Biochemist: The target is a helix-turn-helix conjugative transposon-like domain-containing protein from Paenibacillus.

Its sequence: MEKEDVKLSIDEIEFMNLVQRSRKGDQAAFMAILDMFEEEMEQMAKYIRMPKEDVMQSLRLGLLELIINHTTDNNPKNE

The starting minibinder: NNSSSSYLSALVYAEYAEAYKRVRDRLIEEQKARGGDVSGADFQKADREMLKLIRRNEKLAQEKEAAAQQ

The two are predicted to dock like this:
């Protein structure tokens, strides 16, 4: 059974490309990443009972931290 | 070639998991900033859903990494 209730509808290569471009300051790439996560976060917002604006702010800040910290690298943040 | 593709896939899924972890941390901070209770049933239900997404991506990353090491 390949029932996938939660789907990351993103090509693997496209996501990594957007992340790398965002790390170089490409704001359009960052916005594209936000779009990829938006549907998931809106569904989560219903469970949290939090205003949509606050959920989207949390999404933006979390993904921005991902971009600036490179936590999947062997050298974490705070140079 | 297939090993390299599996390793790249592992990196993607690890990055997804980190993205959700960062977002989860921010949601917790936002709930606290609004005076909300992060221990409440509604927030905990949403937090469990976030953890499921994180665990699924971590598991996929592990599976792809293992496949790449063969």
């Amino acid at each position: 059974m390949e029932k996938e209730d939660v789907k990351l509808s993103i090509d693997e290569i496209e996501f990594m490309n957007l992340v790398q471009r965002s790390r170089k300051g490409d704001q359009a790439a960052f916005m594209a990443i936000l779009d990829m996560f938006e549907e998931e976060m809106e569904q989560m917002a219903k469970y949290i009972r939090m205003p949509k604006e606050d959920v989207m702010q949390s999404l933006r800040l979390g993904l921005l931290e991902l971009i600036i910290n490179h936590t999947t690298d062997n050298n974490p943040k705070n140079e | 070639n297939n090993s390299s593709s599996s390793y790249l896939s592992a990196l993607v899924y690890a990055e997804y998991a980190e993205a959700y972890k960062r977002v989860r941390d921010r949601l917790i901070e936002e709930q606290k900033a609004r005076g909300g209770d992060v221990s409440g049933a509604d927030f905990q239900k949403a937090d469990r859903e976030m953890l499921k997404l994180i665990r699924r991506n971590e598991k996929l990353a592990q599976e792809k990494e293992a496949a790449a090491q063969q």

Structural biologist: All structures and binding outcomes here are computed predictions, not experimental measurements.

Biochemist: The first mutation is R22K. Arg22, on the binder's first helix, lies against target Gly62, Glu65, Leu66 and Asn69, with a salt bridge to Glu65. Can lysine stand in?

Structural biologist: The mutant ranks lower, so the starting design remains the current lead. No reliable bound structure emerges. Since the charge is preserved, arginine's reach or its flat guanidinium group probably matters.

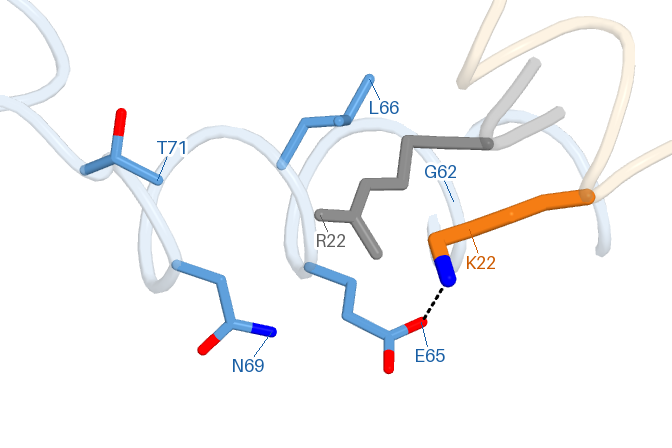
R22K beside target Gly62, Glu65, Leu66 and Asn69, with the old side chain gray, the new one orange and target residues blue. Only one of the repeated predictions is pictured each time, with dashes for its possible hydrogen bonds; a bond that most other predictions lack is treated as absent in the text.

Biochemist: Binder Glu15 touches target Phe15 and pairs with target Arg23. What does E15I do?

Structural biologist: Predicted affinity decreases, and the binder's placement becomes uncertain. Isoleucine could suit an aromatic neighbor, but it cannot form the salt bridge, which is the likely cost.

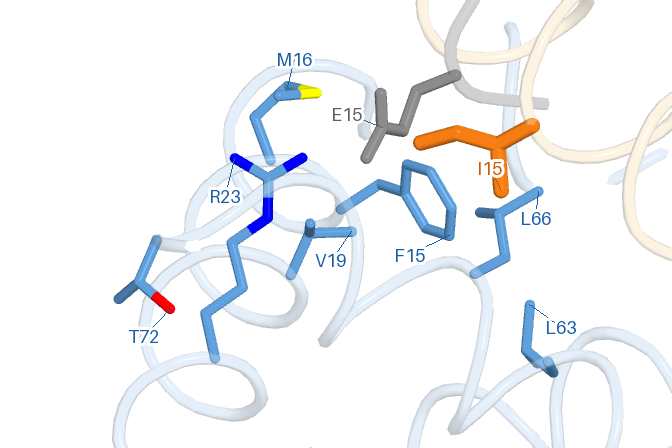
E15I near target Phe15, Met16, Val19 and Arg23.

Biochemist: And L11A? Binder Leu11 has no consistent contact with the target.

Structural biologist: It is a poorer predicted binder, without a dependable docking. Contacts don't explain this; perhaps leucine supports the binder's own fold.

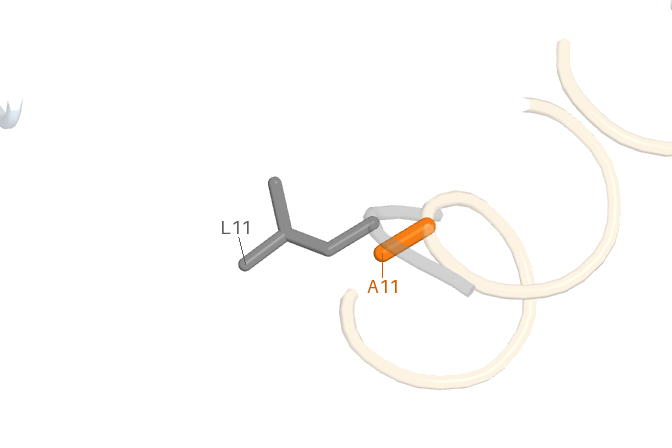
L11A, with no target residue near enough to draw.

Biochemist: L27H/F43T changes both binder helices. Leu27 on the first rests on target Met50, Val55 and Ser58, and Phe43 on the second meets target Ile48.

Structural biologist: That mutant ranks far lower, and its contacts can't be read reliably. Two hydrophobic side chains become more polar against a largely nonpolar surface, a plausible cause, though their effects can't be separated.

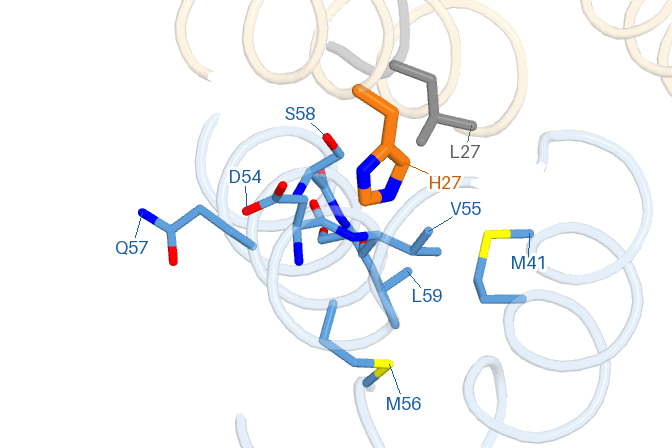
L27H, overlaid on the earlier design's pose, near target Met41, Val55, Ser58 and Leu59.

Biochemist: The binder's own Met50, on the second helix, touches target Met44. How does M50W fare?

Structural biologist: The calculation disfavors it and settles on no clear binding arrangement. The rigid indole may be harder to accommodate than methionine in this particular sequence.

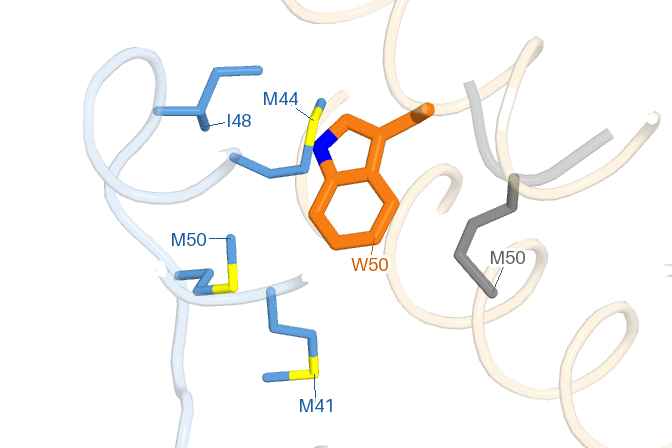
Binder M50W near target Met41, Met44, Ile48 and Met50.

Biochemist: What about E15K, reversing the binder's charge beside target Phe15 and Arg23?

Structural biologist: It ranks lower, with no trustworthy complex. Lysine may repel Arg23, but neutral isoleucine is also disfavored, so the missing acid is the simpler explanation.

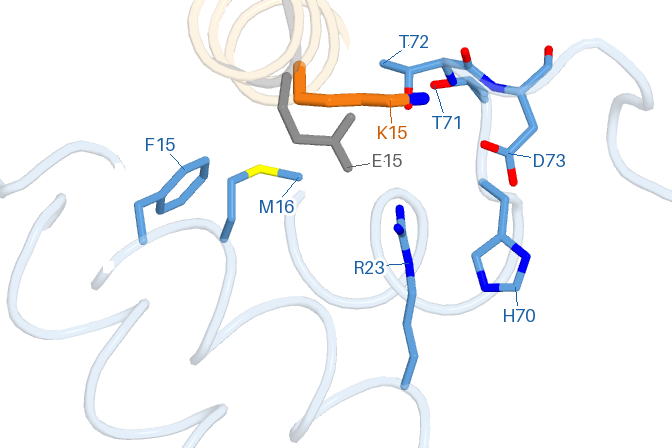
E15K, overlaid on the earlier design's pose, near target Phe15, Met16 and Arg23.

Biochemist: Asp42, on the binder's second helix, forms a salt bridge with target Arg49. D42E keeps the charge and adds a methylene.

Structural biologist: Predicted affinity decreases, and the bound geometry is unresolved. The pairing may depend on aspartate's shorter reach.

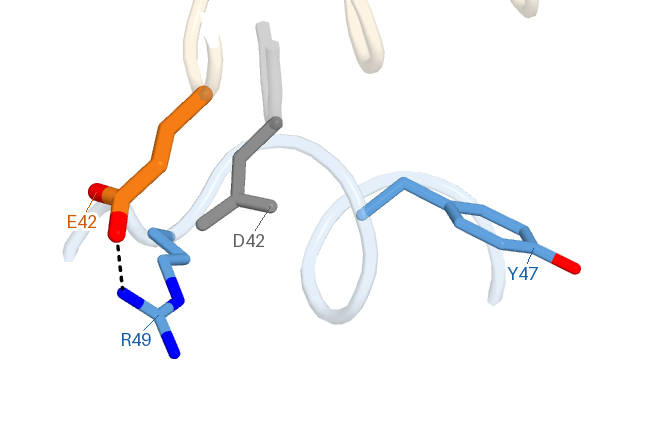
D42E beside target Tyr47 and Arg49.

Biochemist: R22W puts an aromatic ring where binder Arg22 meets target Gly62, Glu65, Leu66 and Asn69. What happens?

Structural biologist: It is a poorer predicted binder with no convincing placement, so the starting design is still the current lead. Lysine offers charge and tryptophan a flat surface; this site seems to prefer arginine, which has both.

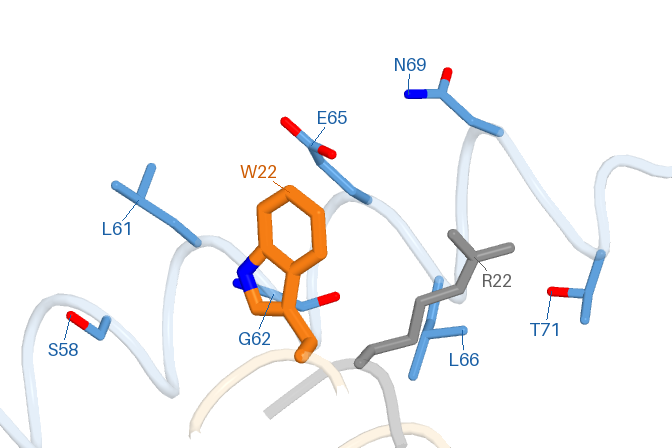
R22W near target Gly62, Glu65, Leu66 and Asn69.

Biochemist: Next is V23M/Q31H, on the binder's first helix. Val23 sits against target Met41, Leu59 and Gly62, and Gln31 against target Met50.

Structural biologist: The modelled interface improves, and this becomes the current lead. Met23 keeps valine's partners and adds target Phe37 and Leu63, while His31 only grazes target Met50. Binder Tyr20 gains target Met44, binder Leu27 trades target Ser58 for Leu59, and binder Glu30 stops packing against target Asp54. Methionine plausibly fills the hydrophobic pocket more completely, but neither mutation is isolated.

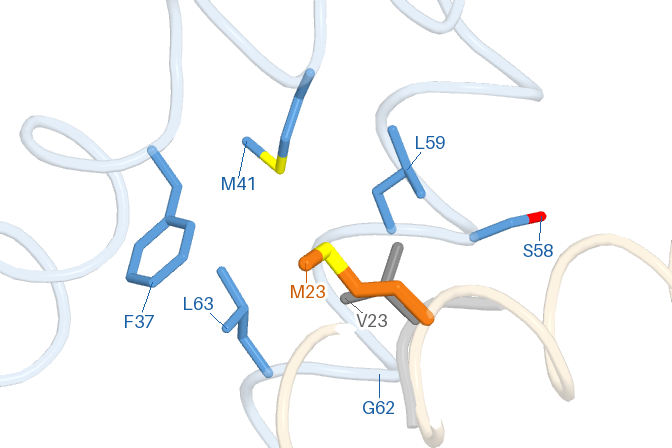
V23M among target Phe37, Met41, Leu59, Gly62 and Leu63.

Biochemist: With binder Met23 now touching target Phe37, Met41, Leu59, Gly62 and Leu63, what does M23I do?

Structural biologist: Predicted affinity decreases sharply, and the binder has no well-defined position. Isoleucine, like valine, is shorter and branches near the backbone, so the pocket probably rewards reach and flexibility beyond hydrophobicity alone. Met23 stays.

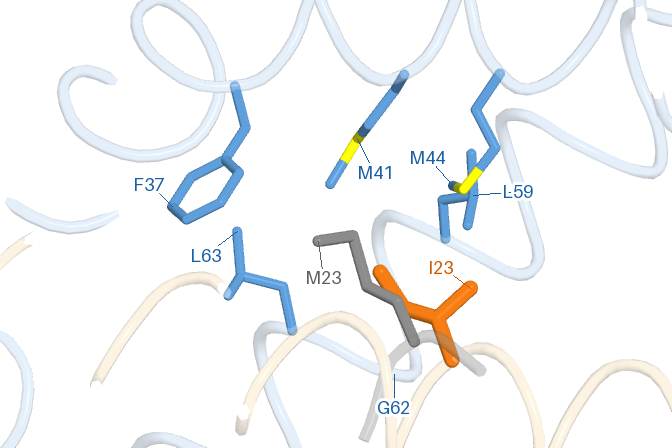
M23I among target Phe37, Met41, Met44, Leu59 and Leu63.

Biochemist: Binder Tyr16 lies against two target rings, Phe15 and Phe37. What about Y16K?

Structural biologist: The mutant ranks higher and takes over as the current lead. Lys16 retains only Phe15, presumably through its hydrocarbon stem. Binder Ala19 gains target Leu66, and binder Ala46 loses target Tyr47. These contacts don't readily explain the gain, although a positive charge may suit a target that is acidic overall.

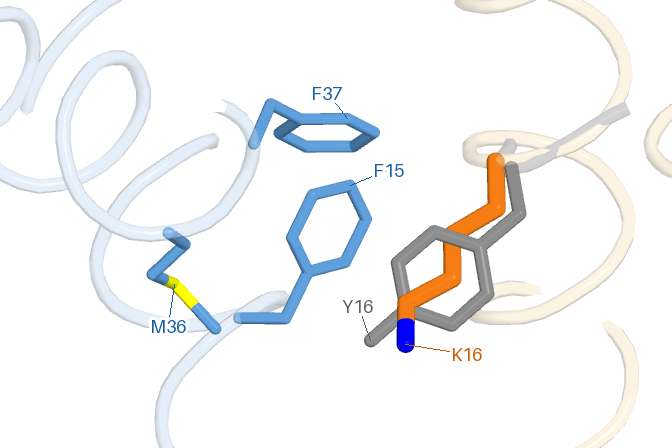
Y16K near target Phe15, Met36 and Phe37.

Biochemist: Now E30L/M50W. Binder Glu30 touches target Met50 and Ser58, while binder Met50 touches target Met44.

Structural biologist: It ranks about the same, and neither mutation is kept. Leu30 meets target Met50 and Val55, and Trp50 meets target Met44 and Ile48. Packing grows elsewhere too, but hydrogen bonds to target Glu40 and the Asn69 backbone disappear, as does binder Asp42's packing against target Arg49. Gains and losses may cancel. Tryptophan's earlier penalty seems either context dependent or offset by Leu30.

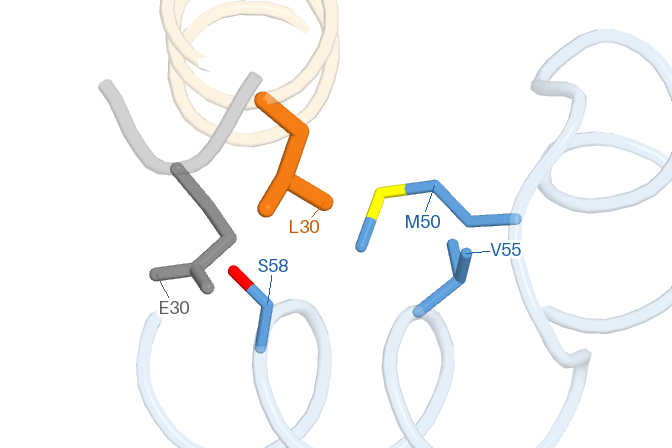
E30L near target Met50, Val55 and Ser58.

Biochemist: V12W enlarges binder Val12, which contacts target Glu12 and Met16 from early in the first helix. What follows?

Structural biologist: The modelled interface deteriorates greatly. Trp12 touches target Glu12, Phe15 and Met36, giving up Met16. Binder Tyr13 loses its hydrogen bond and packing with target Glu12, and binder Lys16 shifts from target Phe15 to Phe37. Despite some added contacts farther away, the large ring appears to displace its neighbors.

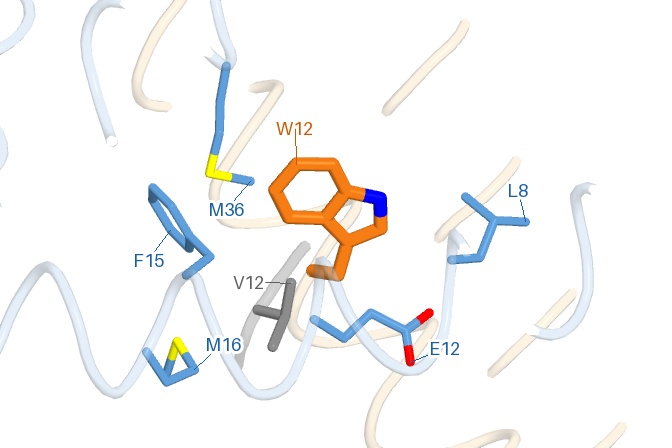
V12W near target Glu12, Phe15, Met16 and Met36.

Biochemist: Gly36, in the loop between the binder's helices, makes no lasting contact with the target. How about G36L?

Structural biologist: Predicted affinity increases, making this the current lead. Leu36 reaches target Met50, and binder His31 gains target Ile48. The added side chain probably extends the hydrophobic cover over that target loop.

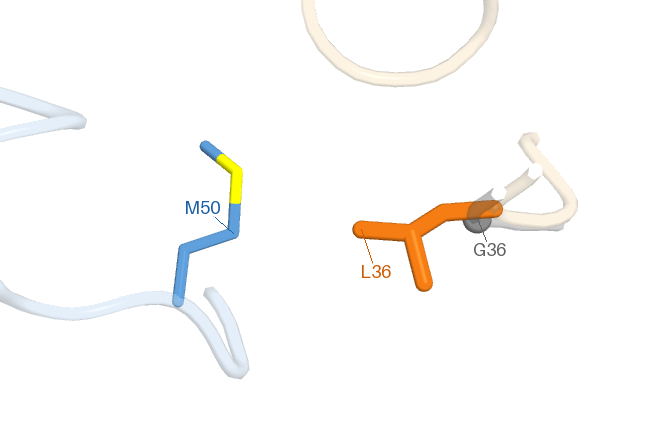
G36L beside target Met50.

Biochemist: Arg34, at the end of the binder's first helix, touches target Met50 and forms a salt bridge with target Asp54. What does R34T give?

Structural biologist: A poorer predicted binder, so Arg34 stays. Thr34 has no persistent target contact, probably because it is too short, and it has no charge to offer Asp54.

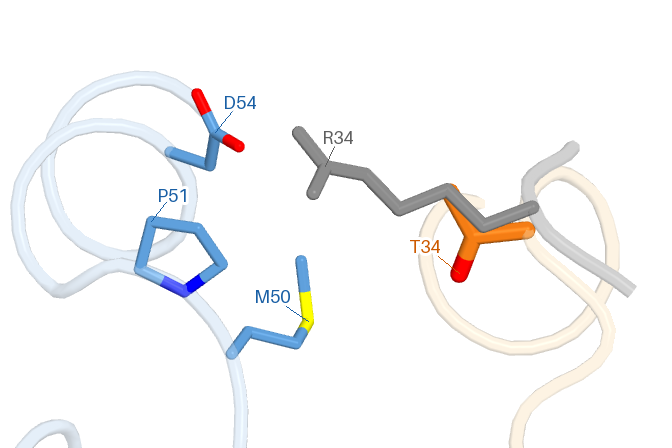
R34T near target Met50, Pro51 and Asp54.

Biochemist: And Y20L/E30K? Binder Tyr20 spans target Phe37, Glu40 and Met44, and binder Glu30 touches target Met50.

Structural biologist: Predicted affinity is essentially unchanged, and the current lead stands. Leu20 keeps only Phe37, while Lys30 still meets target Met50. Binder Lys16 gains target Phe37, and binder Arg34 loses packing against target Asp54. Removing a negative charge near Asp54 might offset the lost packing, but the pair leaves that open.

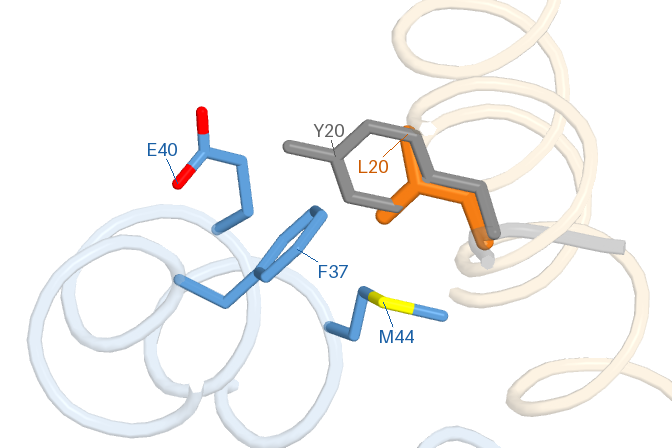
Y20L near target Phe37, Glu40 and Met44.

Biochemist: Which design is best overall?

Structural biologist: The one carrying Y16K/V23M/Q31H/G36L. It ranks far higher than the start, and its interface is predicted with confidence.

Its sequence: NNSSSSYLSALVYAEKAEAYKRMRDRLIEEHKARGLDVSGADFQKADREMLKLIRRNEKLAQEKEAAAQQ

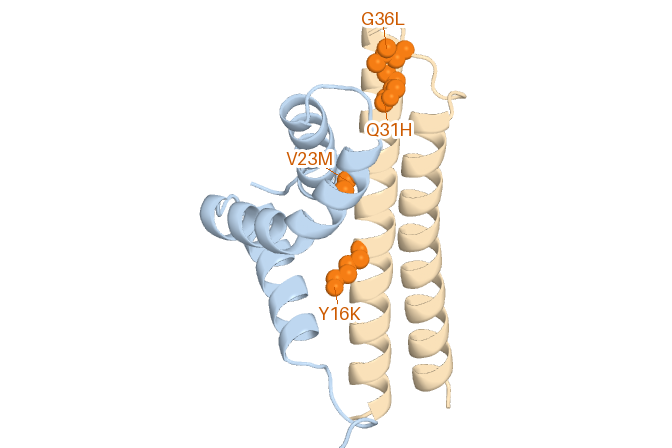
The whole final complex, with the target pale blue, the binder pale orange and the Y16K/V23M/Q31H/G36L side chains as orange spheres.

Biochemist: So what does this target want from a binder?

Structural biologist: The predictions favor a hydrophobic center bordered by matched charges. At binder position 23, long, flexible methionine reaches target Phe37, Met41, Met44, Leu59 and Leu63, flanked by binder Tyr20 and Leu27. Binder Leu36 and His31 cover the target loop at Met50 and Ile48, though histidine's own contribution is unknown.

Around that center, they favor binder Glu15 facing target Arg23, the short Asp42 facing target Arg49, Arg34 facing target Asp54, and Arg22 and Arg26 beside target Glu65. Lysine is preferred to tyrosine at binder position 16, and compact Val12 appears to leave room for Tyr13 to hydrogen bond with target Glu12.

Binder positions 20, 30 and 50 tolerate certain paired mutations without benefit. The predictions argue against removing the charged partners or even swapping like charges at 22 and 42, and against tryptophan at 12, alanine at 11, isoleucine at 23, and polar residues at 27 and 43 together.